Researcher: Let's set out the material first. The target is a lipocalin-like domain-containing protein from Flavobacteriaceae, and the binder is a nanobody, numbered straight along its chain.

Target sequence: MKKQKYILIAVLAMLGSLVQSCSSDDDSGAPASDTYIRFTIDGTDYDFGNIITAESLSITFNGNNGETIQDVGDTRISIYLPLDIVVGNHNIEGGAFGGDYKVSFTSEPMGFDFDFAHDGSINVTSVTEDYVEGTFTATIMSESEETITLVDGEFKAMPIE

Starting binder sequence: EVQLVESGGGLVQPGGSLRLSCAASGGPFSSSEFGWFRQAPGKEREFVAAIHVAVGKTAYADSVKGRFTISADNSKNTAYLQMNSLKPEDTAVYYCAKKRGGGGIDWGQGTLVTVSS

Co-folded model of the target and the binder:
């Protein structure tokens, strides 16, 4: 029980500390123009480069507005795929629990605490040796019951380093 | 401090039914996601079912779809797992989990379900 609790907490908490598990000796190994996560919330466009890929129980693509690998900024997004990536449209079936396809988001400037989307989809359009590409939408409710919707989502990230 | 207290476990024959309860206190209920997990002897804990209370959206492991139903009663701060058509392989300690806002998971202490003739 306590061992399982700590393992699950570490996995969920790693979303805020993925910099450590995703860090490499070469922070600039992938140019910003090669990888991205883009989306729009209430008419405001977000375009994050230098996407960090992490692998644990799932594959996670992590974007943020930080300027270095150690600075994850104050706005962060993560896209979660199963280790066995399959091309096609996949619904976001659950929040933090259940379902293999997830999106999480946080933004201090918006006052939006970290949480997982409870609705939306991830459409994986291409999987190659070098990149995974796709589109997404996500609807997220915070603990204060504030709801946001990420629209026109696009991503391109490396599958594993 | 959030506390989760599971109840409703017990001994039941194959094909029988049980209803598990998870009474929650010390935190918001309606904005939360609740899950049921189970752990059989010698095995890893596995996901069973989840519900986002405010939205009402549910998810289930394939092994329990059509047999188990998760629900929540906001007025009682309680999540439920209705387990029908129980099989010996459903024997396990069942744990309630609650997702906190901002991340993290609170766990209950577990309730034992034994399915045996």
């Amino acid at each position: 029980m306590k061992k399982q609790k700590y393992i699950l907490i570490a996995v969920l908490a790693m979303l805020g500390s993925l910099v450590q598990s995703c860090s490499s000796d070469d922070d600039s190994g992938a140019p910003a123009s090669d990888t991205y996560i883009r989306f729009t919330i209430d008419g405001t466009d977000y375009d994050f480069g230098n996407i960090i890929t992490a692998e644990s129980l799932s594959i996670t693509f992590n974007g943020n507005n930080g300027e270095t690998i150690q600075d994850v900024g104050d706005t962060r997004i993560s896209i979660y795929l199963p280790l066995d990536i399959v091309v096609g449209n996949h619904n976001i079936e659950g929040g933090a629990f259940g379902g293999d396809y997830k999106v999480s988001f946080t933004s201090e400037p918006m006052g939006f605490d970290f949480d997982f989307a409870h609705d939306g989809s991830i459409n994986v359009t291409s999987v190659t040796e070098d990149y995974v590409e796709g589109t997404f939408t996500a609807t997220i409710m915070s603990e204060s019951e504030e709801t946001i919707t990420l629209v026109d989502g696009e991503f391109k990230a490396m599958p594993i380093e | 401090e959030v506390q989760l207290v599971e109840s409703g476990g017990g001994l039941v024959q194959p094909g029988g039914s049980l209803r598990l309860s998870c009474a929650a206190s010390g935190g918001p209920f309606s904005s939360s996601e609740f899950g049921w997990f189970r752990q059989a002897p010698g095995k890893e804990r596995e996901f069973v079912a989840a519900i986002h209370v405010a939205v009402g959206k549910t998810a289930y492991a394939d092994s329990v779809k059509g047999r188990f139903t998760i629900s929540a009663d906001n007025s009682k701060n309680t999540a439920y797992l209705q387990m029908n058509s129980l099989k010996p392989e459903d024997t396990a300690v069942y744990y309630c989990a609650k997702k906190r806002g901002g991340g993290g998971i609170d766990w209950g202490q577990g309730t034992l379900v034994t399915v045996s003739s």

Modeller: Everything said here about structure or binding is computed from predicted structures; none of it has been measured.

Researcher: Trial 1 joins S30R, in CDR1, with A97P, at the start of CDR3. Does S30R + A97P render the binder less effective at binding the target?

Modeller: No, it is predicted to be more effective, and it becomes the parent. S30 hydrogen-bonds the target's E145; R30 packs on E145 and forms a salt bridge with it. P97 still packs on the target's F97, as A97 does. A positive side chain plausibly suits acidic E145 better than a small neutral one, though the two edits aren't separated.

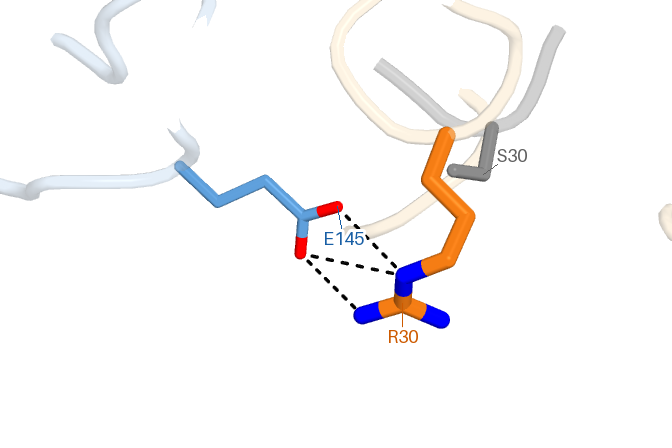
S30R in close-up, with the old side chain gray, the new one orange and the target's E145 blue. The close-ups each come from a single predicted structure, whose polar contacts are dashed; a bond that most other predictions lack is treated as absent in the text.

Researcher: Trial 2 is G35Q, at the inner end of CDR1. Rank it against the parent: which binds the target more strongly?

Modeller: The parent, by a large predicted margin, so it stays. G35 only grazes the target's F97. With Q35 the model no longer places the binder reliably, so there are no new contacts to read. One likely reason is size: glycine has no side chain, and glutamine brings a long polar one to a place beside an aromatic ring.

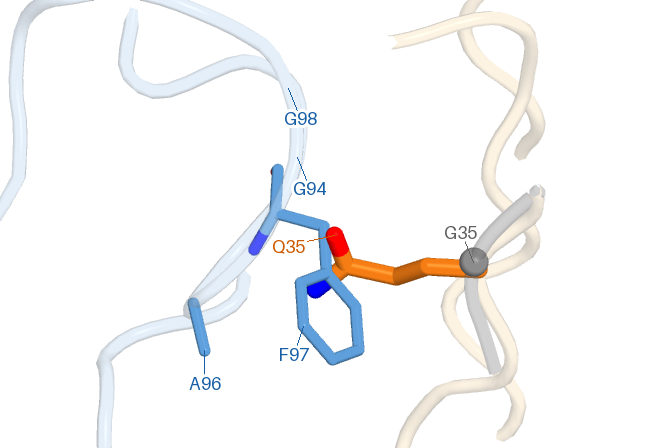
G35Q laid onto the earlier design's pose, with the target's G94, A96, F97 and G98.

Researcher: Trial 3 is S31P + G103S, one edit in CDR1 and one in CDR3. Could I trouble you to assess whether it makes a better or a worse binder?

Modeller: A worse binder, by prediction, and the parent is kept. In the parent, S31's side chain hydrogen-bonds the backbone of the target's E143 and packs against that residue. P31 holds no lasting contact, and S103, like G103, makes only slight ones. The pose shifts, costing the contacts of P28 with E143 and R30 with E145, and K99's hydrogen bond to the backbone of F114. Proline has no hydroxyl to replace serine's, which may contribute, but G103S came along too.

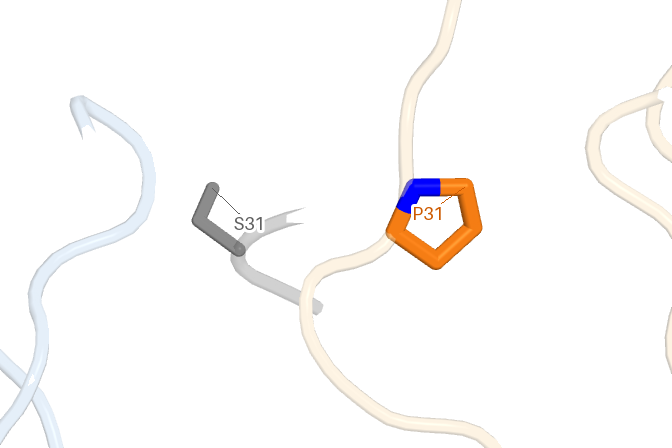
S31P, with the old binder laid onto the new pose and no target residue close enough to be drawn.

Researcher: Trial 4 is K99Y, in the middle of CDR3. Rate it as positive, negative or null for affinity.

Modeller: Negative, most likely, and strongly so; the parent stands. K99 packs on the target's A96, F97 and F116 and hydrogen-bonds the backbone of F114. The variant gets no dependable placement. Tyrosine gives up lysine's positive charge near acidic D115, but the contacts don't show whether that is the cause.

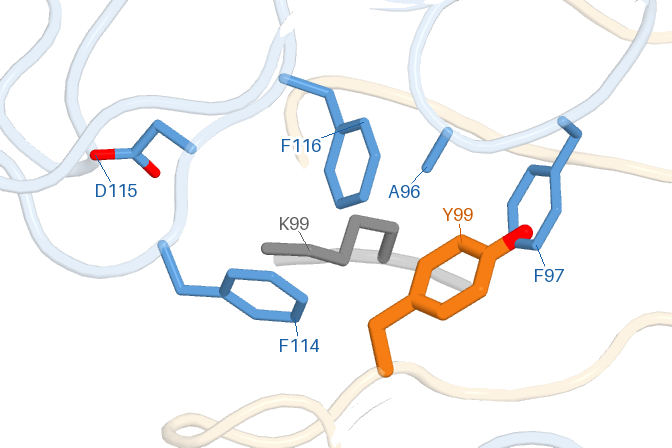
K99Y laid onto the earlier design's pose, with the target's A96, F97, F114, D115 and F116.

Researcher: Trial 5 puts a different aromatic there, K99F. Would you expect it to destabilise the binder–target complex?

Modeller: Yes, the complex is predicted to be far less stable, and the parent carries on. Again the binder has no trustworthy position on the target. Phenylalanine has neither a charge nor a polar group, so its side chain can't make the hydrogen bond that K99 makes to F114's backbone. That is a plausible part of the loss.

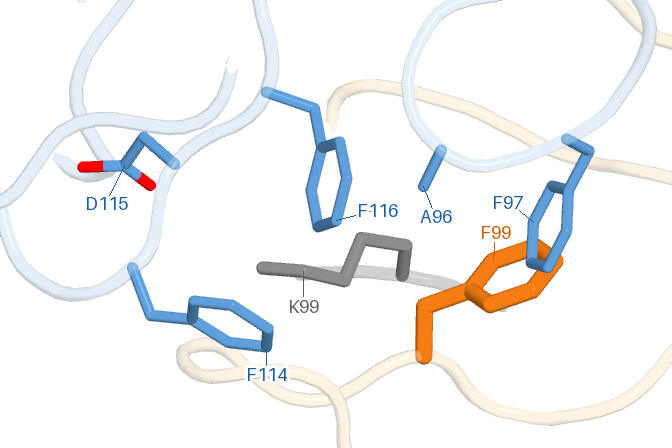
K99F laid onto the earlier design's pose, with the target's A96, F97, F114, D115 and F116.

Researcher: Trial 6 is P28T + F34M + I105T: two edits in CDR1 and one late in CDR3. How does it stack up against the parent on binding?

Modeller: Far behind it, according to the prediction, so none of the three is kept. In the parent, P28 packs on the target's E143, F34 just reaches F97, and I105 packs on Y6 and F97. None of these contacts can be traced in the variant, whose pose is unreliable. Threonine is smaller and more polar than isoleucine, a doubtful match for two aromatic rings, but the trial can't say which edit does the harm.

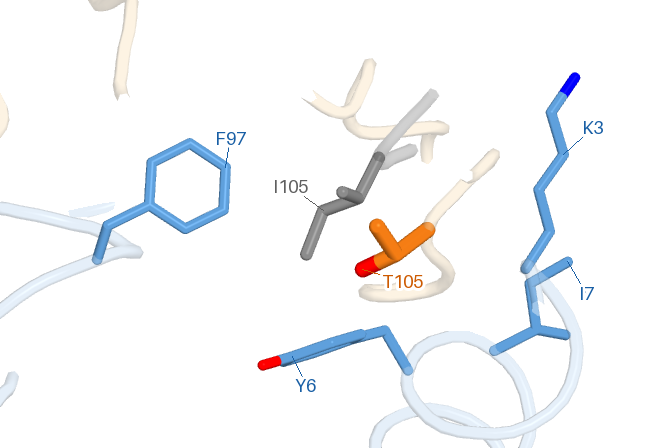
I105T laid onto the earlier design's pose, with the target's K3, Y6, I7 and F97.

Researcher: Trial 7 is K57R + I105L, in CDR2 and CDR3. Does it render the binder less effective at binding the target?

Modeller: Yes, much less effective by prediction, and the parent is unchanged. K57 is busy: it hydrogen-bonds the backbone of the target's I92 and H118, packs on E93 and forms a salt bridge with D119. Arginine keeps the charge but is bulkier, and leucine keeps I105's greasy character in another shape. Even these conservative swaps leave the binder without a confident placement, perhaps because both sites are closely fitted. The blame can't be divided.

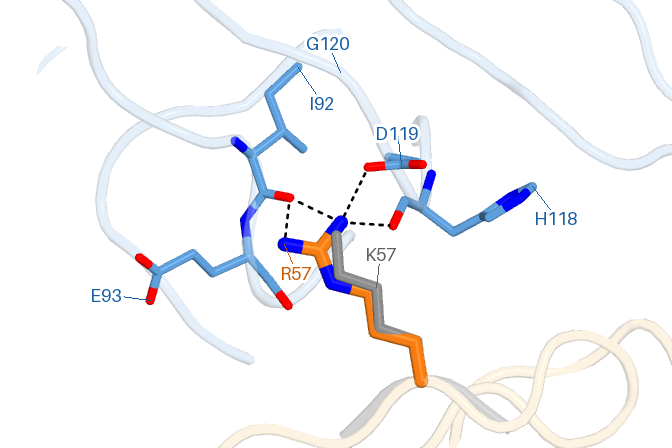
K57R in close-up, with the target's I92, E93, H118, D119 and G120.

Researcher: Trial 8 is P28T + H52F + G102A, one edit in each CDR. Rank it against the parent: which binds the target more strongly?

Modeller: The parent is predicted to bind far more strongly, and it remains. There, P28 packs on the target's E143, H52 on H118 and M141, while G102 lightly touches D113. The variant's pose is too uncertain to compare. With three edits together, the contacts don't explain which one matters.

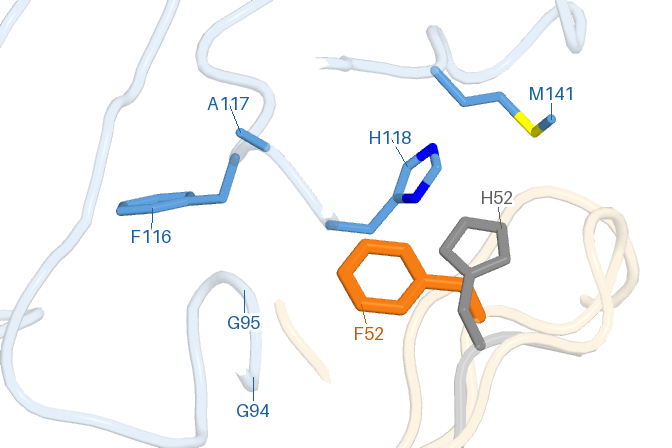
H52F in close-up, with the target's G94, G95, F116, A117, H118 and M141.

Researcher: Trial 9 isolates position 102, in CDR3, with G102N. Could you assess whether it makes a better or a worse binder?

Modeller: A worse binder, the model suggests, so G102 stays. N102 loses even the light touch on the target's D113. The pose shifts, and the hydrogen bonds from S31 to E143's backbone and from K99 to F114's backbone go, along with K99's packing on F116. Asparagine's added bulk probably fits poorly where glycine has no side chain at all.

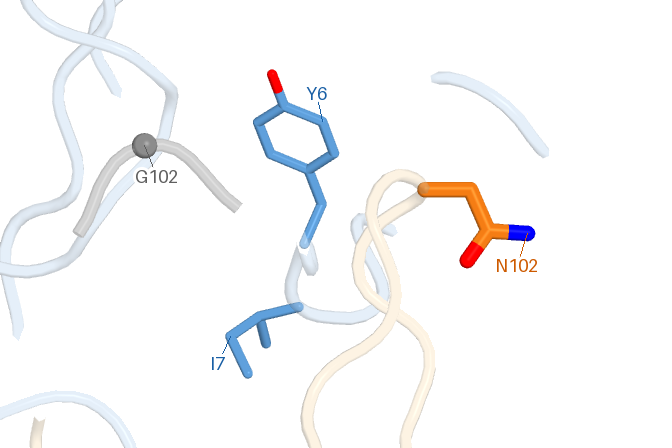
G102N, with the old binder laid onto the new pose and the target's Y6 and I7.

Researcher: Trial 10 is K99E + G102A, both in CDR3. Rate it as positive, negative or null for affinity.

Modeller: Negative, most likely, by a wide margin; the parent holds. K99's packing and its hydrogen bond to F114's backbone have no readable replacement, because the pose is not dependable. E99 would put a negative charge near the target's D115, where repulsion is likely. G102A may add to the damage.

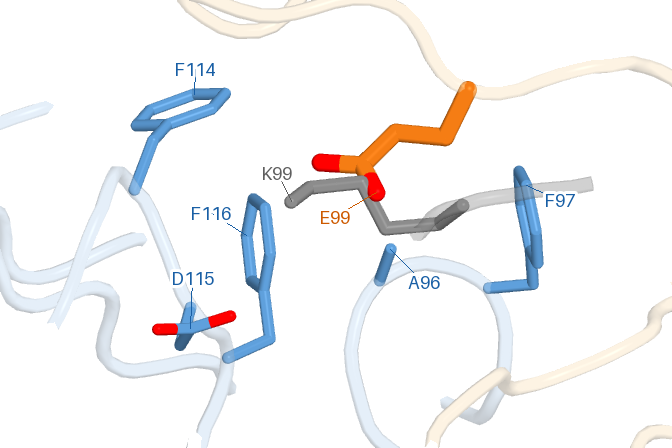
K99E in close-up, with the target's A96, F97, F114, D115 and F116.

Researcher: Trial 11 is S31R + V55Y, in CDR1 and CDR2. Would you expect it to destabilise the binder–target complex?

Modeller: Yes, severely, on the predictions, and the parent is retained. S31 hydrogen-bonds and packs on the target's E143, while V55 packs on H118. Neither replacement can be located with confidence. Arginine's charge could suit E143, so charge alone doesn't account for the result; both new side chains are much larger, and crowding is a reasonable guess.

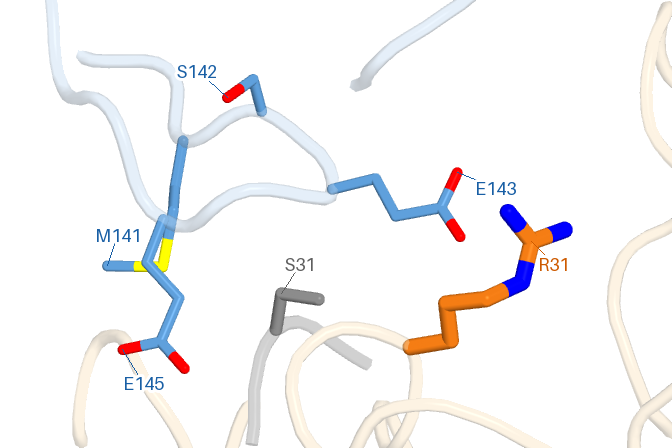
S31R laid onto the earlier design's pose, with the target's M141, S142, E143 and E145.

Researcher: Trial 12 returns to position 99 with K99W. How does it stack up against the parent on binding?

Modeller: Far behind it, most likely, so K99 stays. The wide indole ring brings no reliable pose, and lysine's contacts with the target's A96, F97, F116 and F114 have no visible substitute. Loss of the positive charge is common to every edit tried here so far, and may matter.

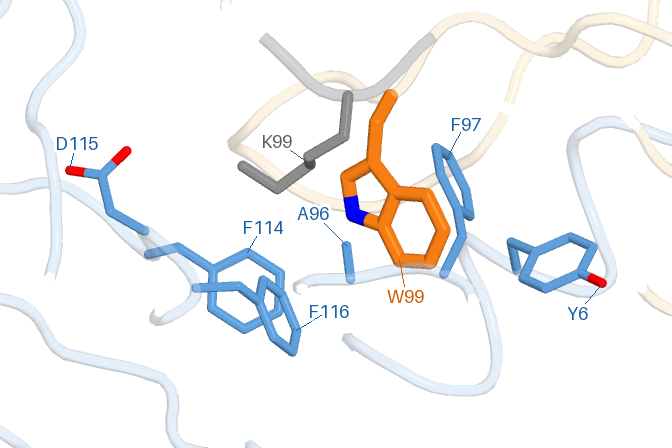
K99W laid onto the earlier design's pose, with the target's Y6, A96, F97, F114, D115 and F116.

Researcher: Trial 13 takes F34M, in CDR1, by itself. Does it render the binder less effective at binding the target?

Modeller: No, it is predicted to be more effective, and M34 joins the parent. Both side chains only brush the target's F97, so the contacts don't explain the gain. Methionine is more flexible than phenylalanine, which might ease packing within the binder. The result also makes F34M an unlikely sole culprit in trial 6.

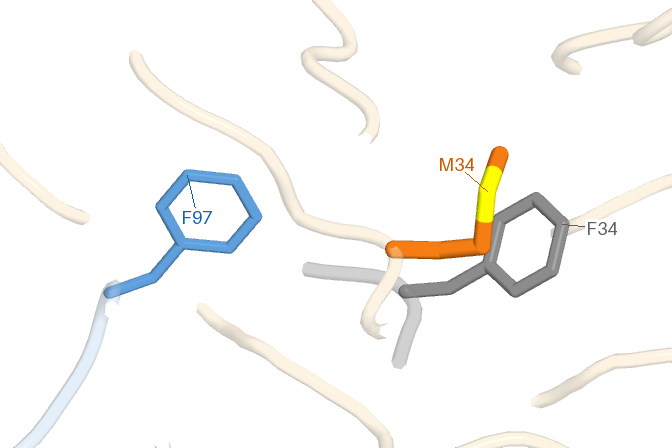
F34M in close-up, with the target's F97.

Researcher: Trial 14 is K99F + G102A + I105T, all in CDR3. Rank it against the parent: which binds the target more strongly?

Modeller: The parent, by a large computed margin, and it is kept. It has K99 on the target's A96, F97 and F116, G102 hydrogen-bonded through its backbone to D113, and I105 on F97. The variant has no settled pose to set beside that. K99F fails alone in trial 5, on the earlier parent, so it may well contribute, but the other two can't be cleared.

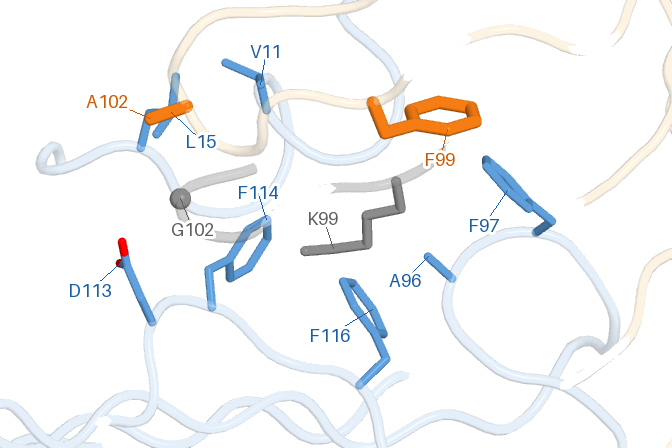
K99F and G102A laid onto the earlier design's pose, with the target's V11, L15, A96, F97, D113, F114 and F116.

Researcher: Trial 15 is A54W + D106L, in CDR2 and CDR3. Could you assess whether it makes a better or a worse binder?

Modeller: A much worse binder, by prediction, so the parent goes on. W54 packs on the target's M141, as A54 does, and adds E145. The pose shifts: S32 gains hydrogen bonds to E143 and K99 a salt bridge with it, but P28 and S31 lose their contacts there. Position 106 has no steady contact before or after. Tryptophan's bulk may force the shift; new contacts evidently don't guarantee a better score.

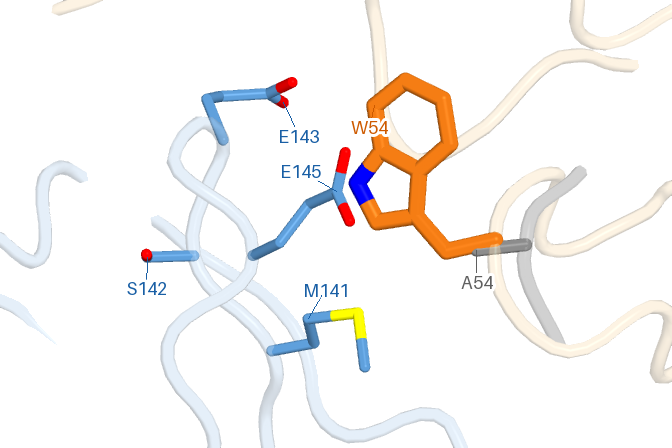
A54W in close-up, with the target's M141, S142, E143 and E145.

Researcher: Trial 16 is H52F + P97A + K99Y, one edit in CDR2 and two in CDR3. Rate it as positive, negative or null for affinity.

Modeller: Positive, most likely, and all three edits enter the parent. F52 leaves M141 but packs on the target's G94, G95, A117 and H118. A97 still meets F97, and Y99 keeps all of K99's contacts. As the pose shifts, R100 gains a salt bridge with D115 and W107 packs on Q4, while K57 loses its packing on E93 and G102 one hydrogen bond to D113. R100 may now supply the positive charge that K99 gave up. K99Y fails alone in trial 4, so its value seems to depend on its surroundings.

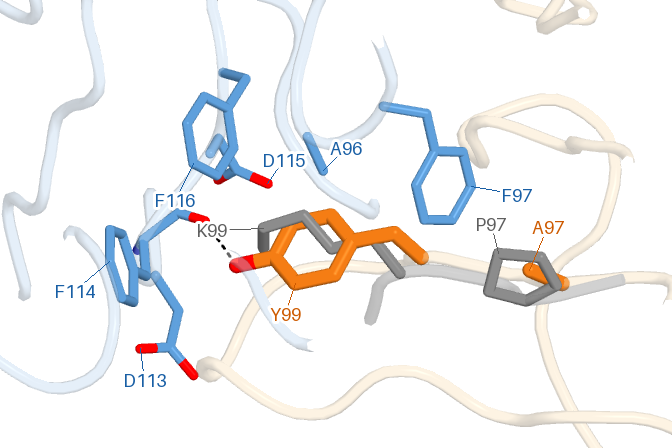
K99Y and P97A in close-up, with the target's A96, F97, D113, F114, D115 and F116.

Researcher: Trial 17 is R30Y + A59L, in CDR1 and CDR2. Would you expect it to destabilise the binder–target complex?

Modeller: No, the predicted stability stays about the same, and the parent is left as it is. Y30 gives up the salt bridge with the target's E145 but packs on M141 and E145. L59 packs on G94 and G98, where A59 made only slight contact. Against that, E33 loses a hydrogen bond to F97's backbone and F47 its packing on G98. Gains and losses plausibly cancel.

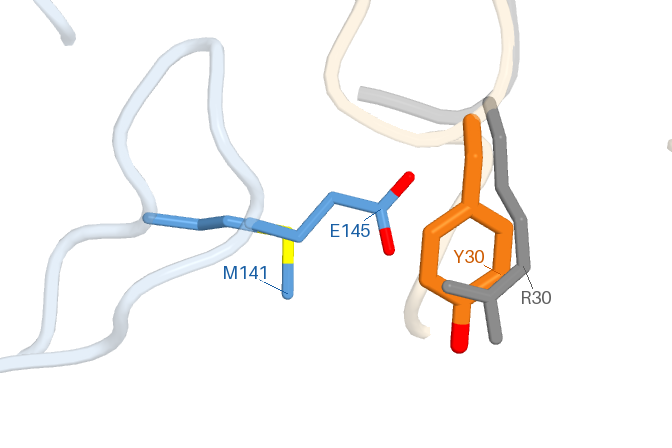
R30Y in close-up, with the target's M141 and E145.

Researcher: Which design comes out best overall?

Modeller: The one from trial 16. It differs from the start by S30R, F34M, H52F and K99Y, since position 97 is back to alanine, and its predicted advantage over the start is large.

Final binder sequence: EVQLVESGGGLVQPGGSLRLSCAASGGPFRSSEMGWFRQAPGKEREFVAAIFVAVGKTAYADSVKGRFTISADNSKNTAYLQMNSLKPEDTAVYYCAKYRGGGGIDWGQGTLVTVSS

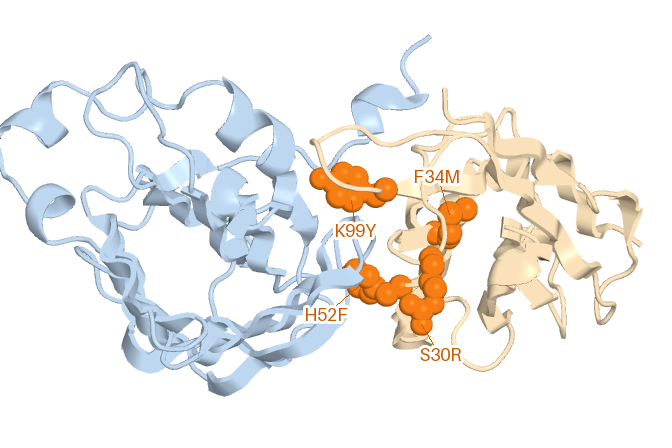
The whole final complex, with the target pale blue, the binder pale orange and the side chains that differ from the start as orange spheres.

Researcher: So what does this target want from a binder?

Modeller: The predictions favor a snug, mostly nonpolar pocket around the target's F97, built by F37, F47, A50, A97, Y99 and I105, with E33 hydrogen-bonding the backbone of A96 and F97. Keep I105: threonine and leucine appear only in losing combinations, so the warning is strong but not isolated.

Around that pocket, the target's acidic residues favor positive side chains: K57 by D119, R100 by D115, R30 by E145. The charge at 30 isn't essential, since tyrosine comes out level there alongside A59L. K57R loses only in company with I105L, so keeping lysine is the cautious choice.

Position 52 favors an aromatic against G94, G95, A117 and H118, though H52F wins only in combination. Position 99 depends on context: every single replacement of lysine fails, yet tyrosine succeeds alongside H52F and P97A. Test it with its neighbors.

Finally, keep small residues where space looks tight. G35 and G102 each lose when replaced alone by something larger. S31 and A54 point the same way, less certainly, because their edits came with others.